The target was Immunity protein 50 from Actinomycetes, possibly a single domain of it.

Target sequence: MSEQGWRELTPETIPALLSVVECGDGCIRELTLRSTYGPDAAQSASVVIDVQHASEPGWVQLTIELRGLVHRKIVDIDTFSWVMLDQPQVVRDEAGLLHLDLDPTGEIRTPADMTQHSHVYLAARQLRWRLDPLPAS

Starting nanobody, numbered sequentially rather than by an antibody scheme: QVQLVQSGGGLVQAGGSLRLSCAASVRDGIIDLMGWYRQAPGKQRELVADISDDGSATYADSGKGRFTISRDNAKNTVYLQMNRLKPEDTAVYYCHAFVDNDDWESAWGQGTQVTVSS

Backbone model:
Amino acid sequence: MSEQGWRELTPETIPALLSVVECGDGCIRELTLRSTYGPDAAQSASVVIDVQHASEPGWVQLTIELRGLVHRKIVDIDTFSWVMLDQPQVVRDEAGLLHLDLDPTGEIRTPADMTQHSHVYLAARQLRWRLDPLPAS
Amino acid sequence: QVQLVQSGGGLVQAGGSLRLSCAASVRDGIIDLMGWYRQAPGKQRELVADISDDGSATYADSGKGRFTISRDNAKNTVYLQMNRLKPEDTAVYYCHAFVDNDDWESAWGQGTQVTVSS
């Protein structure tokens, strides 16, 4: 698949992502957390995942960028695999914060459930995603 | 800020056609992605089609082969041509835009009803 521009990731727009990729058996390759200090102090994140196309053979690189990061839970212990078991989930809370679960079990989780059970959970004010071809090697 | 104004829609018999339009205004930045979603009563909003500023389009399976998305970048306007309409296409159709600028702005149109009678 060719590169496409950035797309918003919200509970209302996630169907666009799910229509083009299958994230089960996807591999989280990179997770980057960034912090800045000063008058524009902010936290952001970027996640790069190798995923399969939804309706044709092949792999593509999914990048999710997060701006205004408020919560992060990343549990990397000996028994945790960086392979996703199911499609990601995003939920908006009453304050408008977006909660992203990259370790979902298929059932819809609340933010409290994500905090309790997910190994890769991020919450931020804005999320966006893009697909790119896998890098040549 | 991005503002979206939709036009088109209405009542049509099965097998008929409709064309939806959505005009966008933005003060600065390039509208990277424009598209159409729909929502039937009691259902979640679902993608119909989207199109990037370079003309690359994505279609959901439900309308593939019957619907065509197109874009006029000079007018910041997106169109959805819907042919061979079915009663299952009855929904409120929403235009969506995402702007790749410093604020990651997005907007939804006001919605337009499409009703397909059998």
């Amino acid at each position: 698949m060719s590169e496409q521009g950035w797309r918003e990731l919200t509970p209302e727009t996630i169907p666009a992502l799910l229509s083009v990729v299958e994230c089960g058996d996807g591999c989280i390759r990179e997770l980057t957390l960034r912090s800045t200090y000063g008058p524009d102090a902010a936290q952001s994140a970027s996640v790069v995942i190798d995923v399969q196309h939804a309706s044709e053979p092949g792999w593509v690189q999914l990048t999710i960028e997060l701006r205004g990061l408020v919560h992060r839970k990343i549990v990397d212990i000996d028994t945790f695999s960086w392979v996703m078991l199911d499609q990601p989930q995003v939920v908006r809370d009453e304050a408008g914060l977006l909660h992203l679960d990259l370790d979902p079990t298929g059932e819809i989780r609340t933010p409290a459930d994500m905090t309790q059970h997910s190994h890769v959970y991020l919450a931020a004010r804005q999320l966006r995603w893009r697909l790119d071809p896998l890098p040549a090697s | 800020q991005v503002q979206l104004v939709q036009s088109g829609g209405g009542l049509v018999q099965a097998g008929g056609s409709l064309r939806l339009s959505c005009a966008a205004s933005v003060r600065d930045g390039i509208i990277d992605l424009m598209g159409w979603y729909r929502q039937a009563p009691g259902k979640q909003r679902e993608l119909v089609a989207d199109i990037s500023d370079d003309g690359s389009a994505t279609y959901a399976d439900s309308g593939k082969g019957r619907f065509t998305i197109s874009r006029d970048n000079a007018k910041n306007t997106v169109y959805l041509q819907m042919n061979r309409l079915k009663p299952e296409d009855t929904a409120v159709y929403y235009c969506h835009a995402f702007v790749d600028n410093d604020d990651w702005e997005s907007a939804w149109g006001q919605g337009t009803q499409v009703t397909v009678s059998s």

Every structure and binding outcome here came from prediction, and nothing was measured.

## Candidate 1: D103→Y

We began with D103→Y in the binder's CDR3, where the aspartate made a backbone hydrogen bond to the target's Q126. With this replacement introduced, binding was predicted to stay about the same. Y103 kept the bond, probably because a main-chain contact asks little of the side chain. The starting design remained the parent, our best design so far.

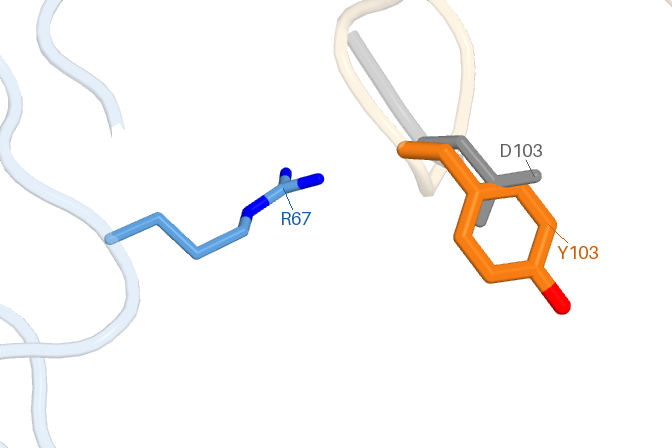
D103→Y near the target's R67, with the old side chain in gray, the new one in orange and target residues in blue. Each close-up shows one of several predicted models, with close polar atoms joined by dashes; the text goes by what most predictions agree on, which may be fewer bonds.

## Candidate 2: F98→I

F98, also in CDR3, rested against the target's W6, E8 and R128. The modelled grip of the F98→I variant loosened sharply, and we kept the parent. No reliable pose emerged, so there were no new contacts to inspect. Isoleucine branches close to the backbone and may have fitted poorly where a flat ring had lain.

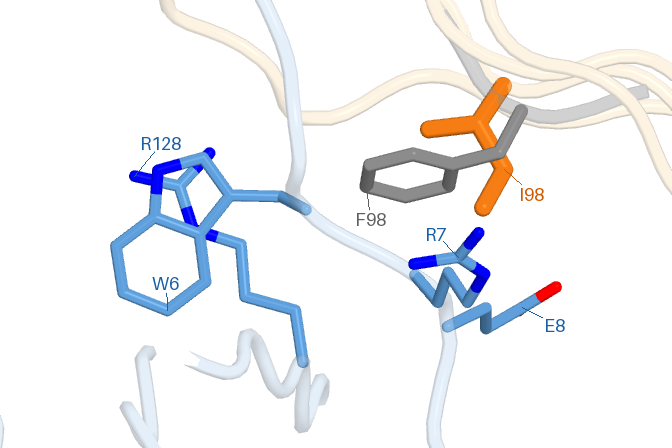
F98→I with the target's W6, R7, E8 and R128.

## Candidate 3: D103→S

Next, D103→S put a small side chain at the position whose backbone bonded to the target's Q126. It seemed inconsequential for predicted binding, and the parent stayed. S103 only grazed the target's R67 and Q126. The binder's D100 lost its salt bridge to the target's R128, while its W104 gained contact with L66. Since tyrosine and serine were both tolerated, the side chain at 103 apparently mattered little.

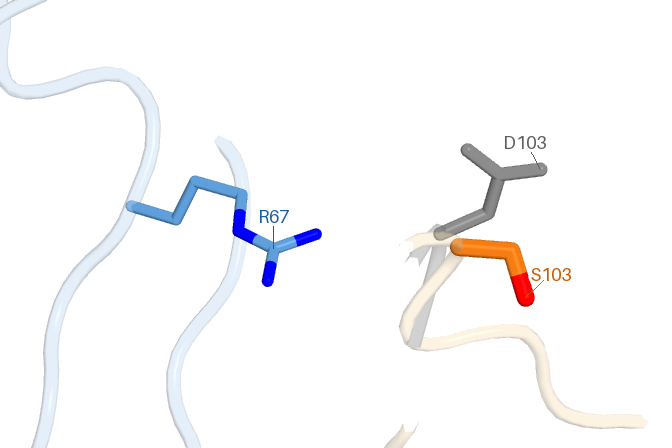
D103→S beside the target's R67.

## Candidate 4: S106→N

In CDR3, S106→N replaced a serine that hydrogen-bonded to the target's E8. Once asparagine was introduced, binding was predicted to weaken greatly, and the parent was retained. The variant could not be placed on the target with confidence. Asparagine can also donate hydrogen bonds, but its larger amide may not have suited the spacing of a small hydroxyl.

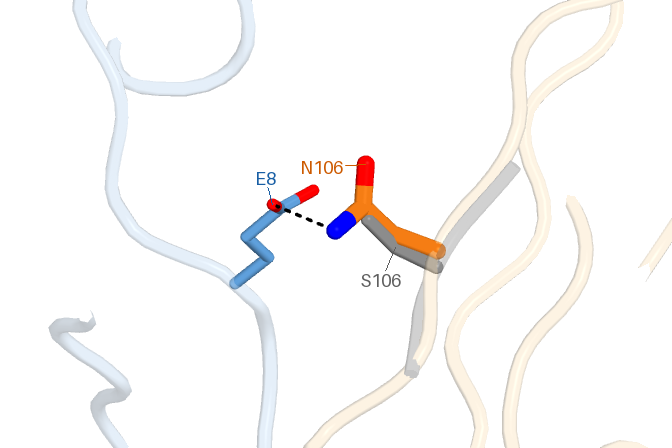
S106→N with the target's E8.

## Candidate 5: S52→T

S52→T added a methyl group to a CDR2 residue that had no consistent contact with the target. The computed grip neither tightened nor loosened appreciably. T52 brushed the target's G5 and R7, and the binder's F98 picked up contact with R7. These additions were presumably too light to matter, and we did not carry the threonine forward.

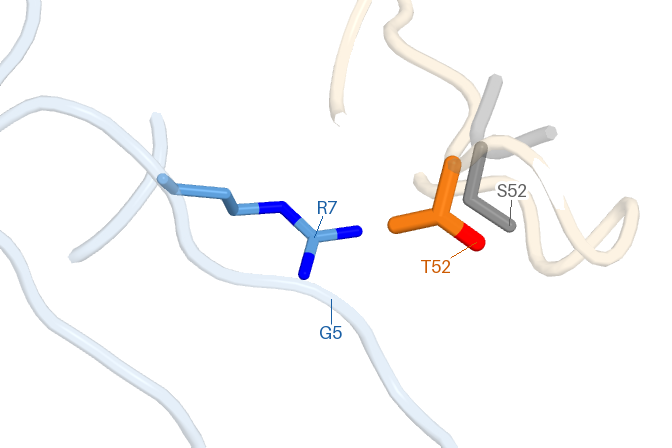
S52→T near the target's G5 and R7.

## Candidate 6: D50→Y

The binder's D50, in CDR2, formed a salt bridge with the target's R7. Placed in the parent, D50→Y appeared plainly favorable to predicted binding, and this candidate became the new parent.

Y50 lay against A16 in a target helix. The binder's L47 gained contact with the target's P15, and F98 with R7, while T58 lost its hydrogen bond to R7. A likely reading was that covering the helix with a ring was worth more than the polar links given up, since charged groups pay a price for shedding water.

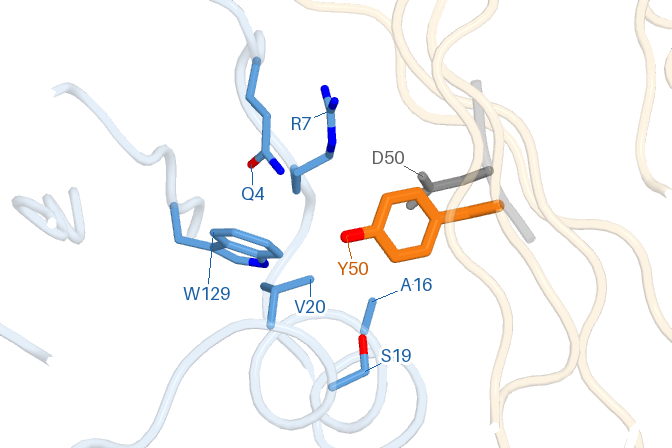
D50→Y among the target's Q4, R7, A16, S19, V20 and W129.

## Candidate 7: Y50→S

Y50→S exchanged the CDR2 ring lying on the target's A16 for a short polar side chain. With serine there, binding was predicted to become far weaker, so Y50 stayed. No dependable pose was found. Serine probably offered neither the tyrosine's packing nor the original aspartate's salt bridge.

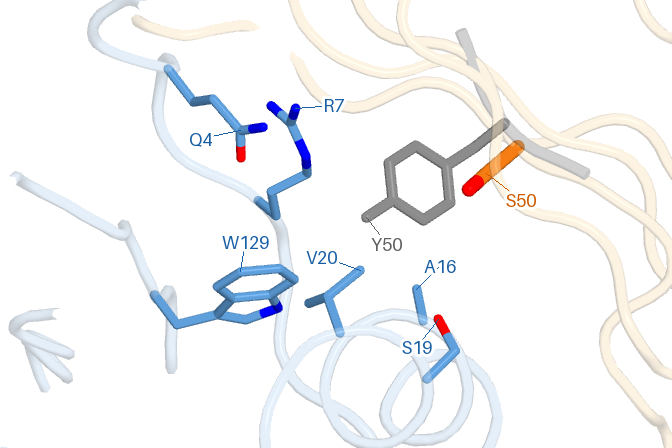
Y50→S with the target's Q4, R7, A16, S19, V20 and W129.

## Candidate 8: T58→D

T58, in CDR2, now only skimmed S19 and V20 on the target's helix. The predicted grip of the T58→D variant plainly loosened, and we left it behind. D58 made faint contact with the target's Q4 and V20, and the binder's D32 came to rest on the target's G5. A charge beside nonpolar V20 may have been costly, though such slight contacts did not settle the cause.

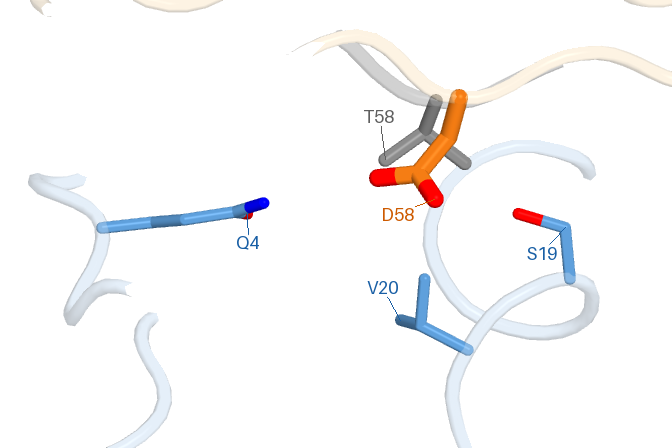
T58→D near the target's Q4, S19 and V20.

## Candidate 9: W104→D

We then came to W104→D in CDR3. The tryptophan spread across the target's strand residues E65, R67, Q126, L127 and R128, and made a backbone hydrogen bond to Q126. The replacement looked highly unfavorable to predicted binding, and the parent stood. The model gave no trustworthy pose. Despite the nearby arginines, a small carboxylate presumably could not stand in for the broad indole ring.

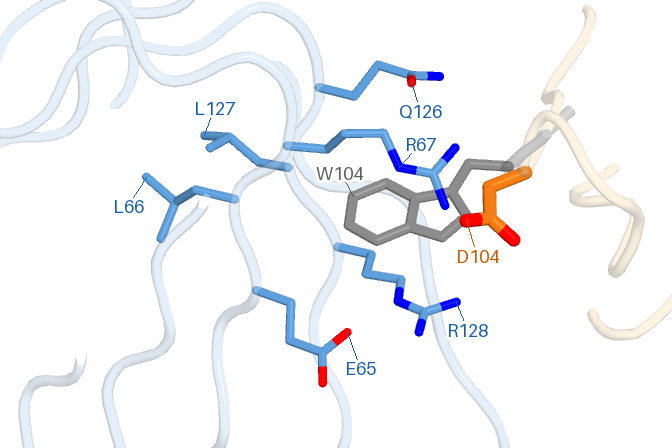
W104→D, with the variant laid onto the parent's pose beside the target's E65, L66, R67, Q126, L127 and R128.

## Candidate 10: L33→F

In CDR1, L33 leaned on the target's R7. When L33→F was introduced, binding was predicted to improve greatly, and this design, which also carried Y50, became the parent.

F33 touched both G5 and R7 of the target, and its binder neighbor D32 also settled against G5. Glycine leaves the backbone exposed, and arginine offers a long, partly flat surface. A nonpolar ring probably covered this stretch of loop more fully than leucine had.

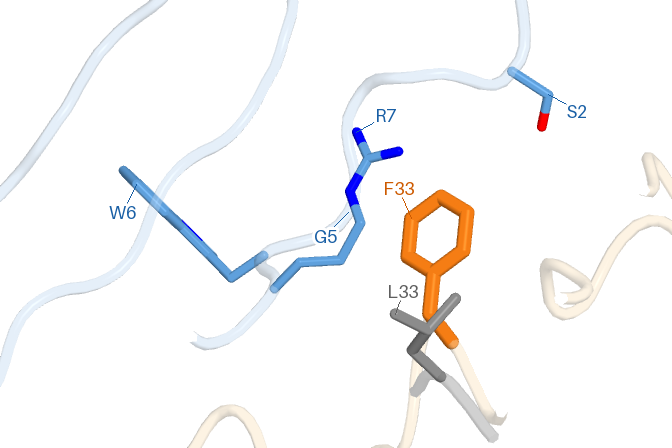
L33→F with the target's S2, G5, W6 and R7.

## Candidate 11: Y50→K

Y50→K replaced a CDR2 tyrosine that, in this parent, both rested on the target's A16 and hydrogen-bonded to its backbone. The variant's modelled grip loosened drastically, and we kept the tyrosine. No convincing pose remained. Lysine lacked the ring and may have brought a positive charge near the target's R7, which the original aspartate had attracted.

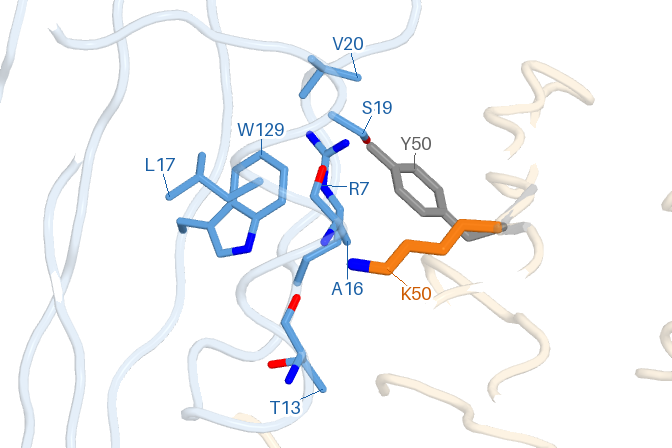
Y50→K, with the variant laid onto the parent's pose among the target's R7, T13, A16, L17, S19, V20 and W129.

## Candidate 12: F98→A

F98→A removed the CDR3 ring that by now contacted the target's W6, R7, E8 and R128. It appeared to make little difference to predicted binding, and the parent kept F98. A98 was left just grazing the target's E8.

The contacts did not explain why alanine was tolerated when isoleucine had not been. Perhaps branching was the problem, or perhaps F33 and Y50 now compensated. The two replacements were made in different parents, so we could not tell.

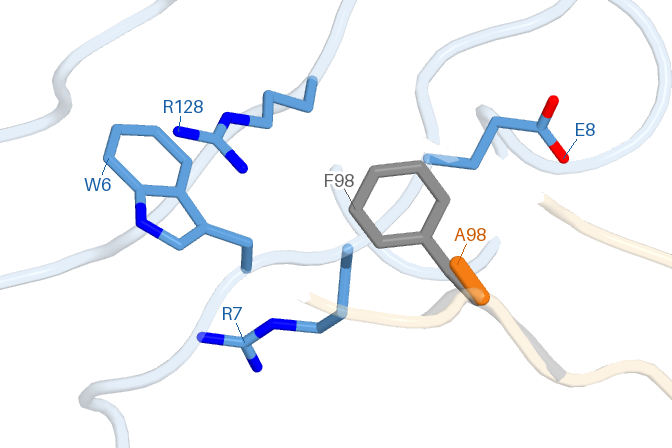
F98→A with the target's W6, R7, E8 and R128.

## Candidate 13: T58→L

T58→L put a nonpolar side chain where the CDR2 threonine lightly touched the target's S19 and V20. With leucine introduced, binding was expected to remain much the same, and the parent was unchanged. L58 did settle against V20. Taken with the aspartate result from the previous parent, this suggested a peripheral position where a negative charge was unwelcome but extra packing earned little.

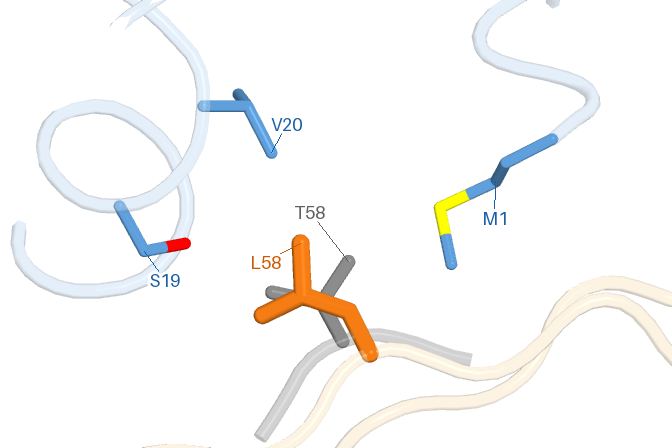
T58→L near the target's M1, S19 and V20.

## Candidate 14: W104→K

In this parent, the binder's W104 covered the target's E65, L66, R67, Q126, L127 and R128, and kept its backbone bond to Q126. The computed grip of the W104→K variant loosened severely, so the tryptophan stayed. No pose could be assigned with confidence. Both charges had now fared badly here, suggesting that this patch favored a large aromatic surface over a charged partner.

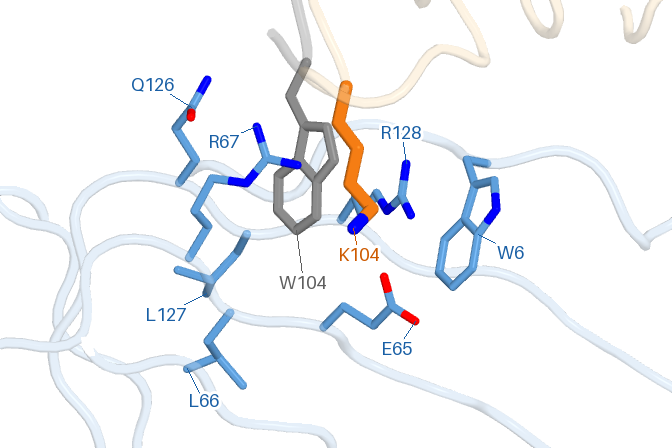
W104→K, with the variant laid onto the parent's pose beside the target's W6, E65, L66, R67, Q126, L127 and R128.

## Candidate 15: F33→R

F33→R exchanged the CDR1 ring on the target's G5 and R7 for a long, positive side chain. It seemed strongly unfavorable to predicted binding and was not kept.

The binder adopted a different pose. R33 lay against the target's Q4 and R130, hydrogen-bonded to the backbone of L131 and formed a salt bridge with D132, though it sat close to the like charge of R130. Repulsion from the target's R7 may have disfavored the original pose, and the new polar contacts apparently did not make up the loss.

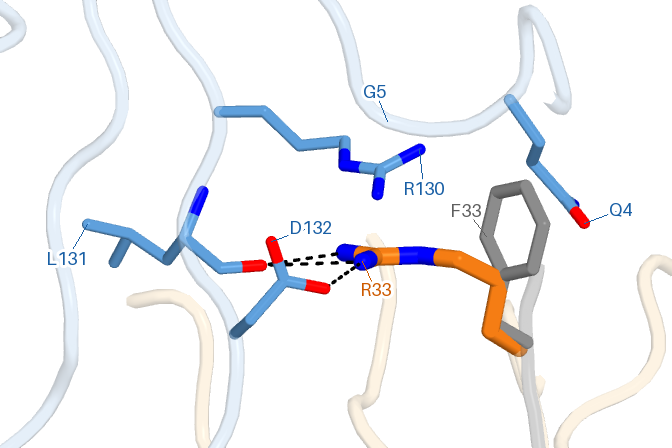
F33→R, with the parent laid onto the new pose near the target's Q4, G5, R130, L131 and D132.

## Candidate 16: D100→N

D100→N removed the charge from a CDR3 residue that touched the target's W6 and formed a salt bridge with its R128. With the amide introduced, binding was predicted to hold about steady, and we stayed with the parent. N100 hydrogen-bonded to R128 and no longer rested on W6. A neutral partner seemed sufficient for that arginine, consistent with the tolerated loss of the same salt bridge in D103→S.

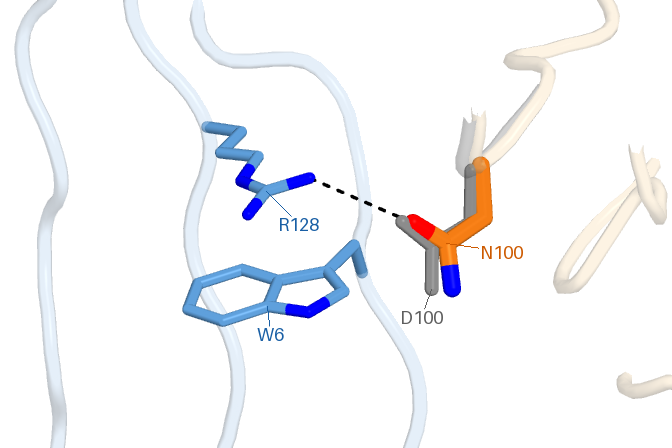
D100→N with the target's W6 and R128.

## Candidate 17: F33→H

F33→H offered a smaller, more polar ring in place of the CDR1 phenylalanine lying on the target's G5 and R7. The predicted grip loosened greatly, and F33 was retained.

H33 hydrogen-bonded to the target's R7 and the backbone of W6, and still lay against R7, which the binder's Y50 now also touched. The packing on G5 was gone, however. Leucine had lacked that contact too, so polarity was a likely further cost, with the new hydrogen bonds perhaps only replacing bonds to water.

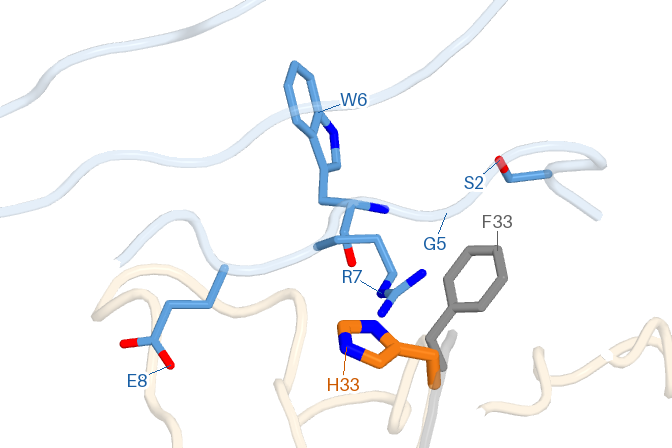
F33→H with the target's S2, G5, W6, R7 and E8.

## What the predictions favored

The best design overall was candidate 10, carrying L33→F + D50→Y. It had a confidently modelled interface and was predicted to bind far better than the starting nanobody.

Final sequence: QVQLVQSGGGLVQAGGSLRLSCAASVRDGIIDFMGWYRQAPGKQRELVAYISDDGSATYADSGKGRFTISRDNAKNTVYLQMNRLKPEDTAVYYCHAFVDNDDWESAWGQGTQVTVSS

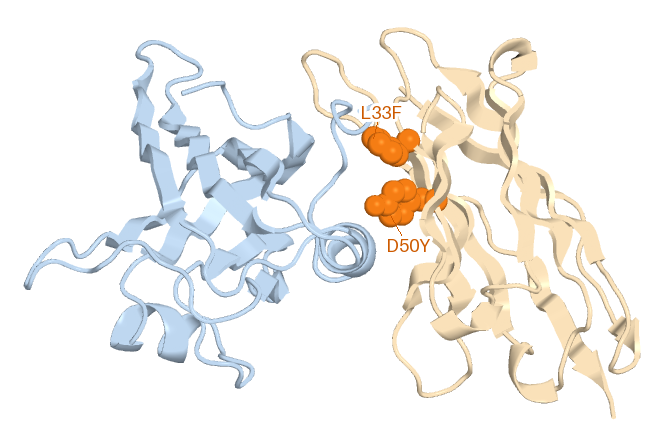
The whole final complex, with the target in pale blue, the binder in pale orange and the side chains that differ from the start as orange spheres.

The predictions favored aromatic side chains at three binder positions: a nonpolar phenylalanine at 33 over the target's G5 and R7, tyrosine at 50 against the helix at A16, and tryptophan at 104 across the strands bearing R67 and R128. They also favored keeping the small S106 as a partner for the target's E8. The binder's H96 bonded to E8 as well, and its framework residues Y37, L47 and W108 lay along the target's E12, T13 and P15, but none of these was varied.

Binder positions 52, 100 and 103 tolerated the replacements tried, as 58 did leucine and 98 did alanine, all without predicted gain. The predictions argued against arginine or histidine at 33, serine or lysine at 50, aspartate at 58, either charge at 104, asparagine at 106 and, at least in the starting design, isoleucine at 98. Although this face of the target was rich in arginine, the modelled gains came from well-placed rings, even at the cost of a salt bridge.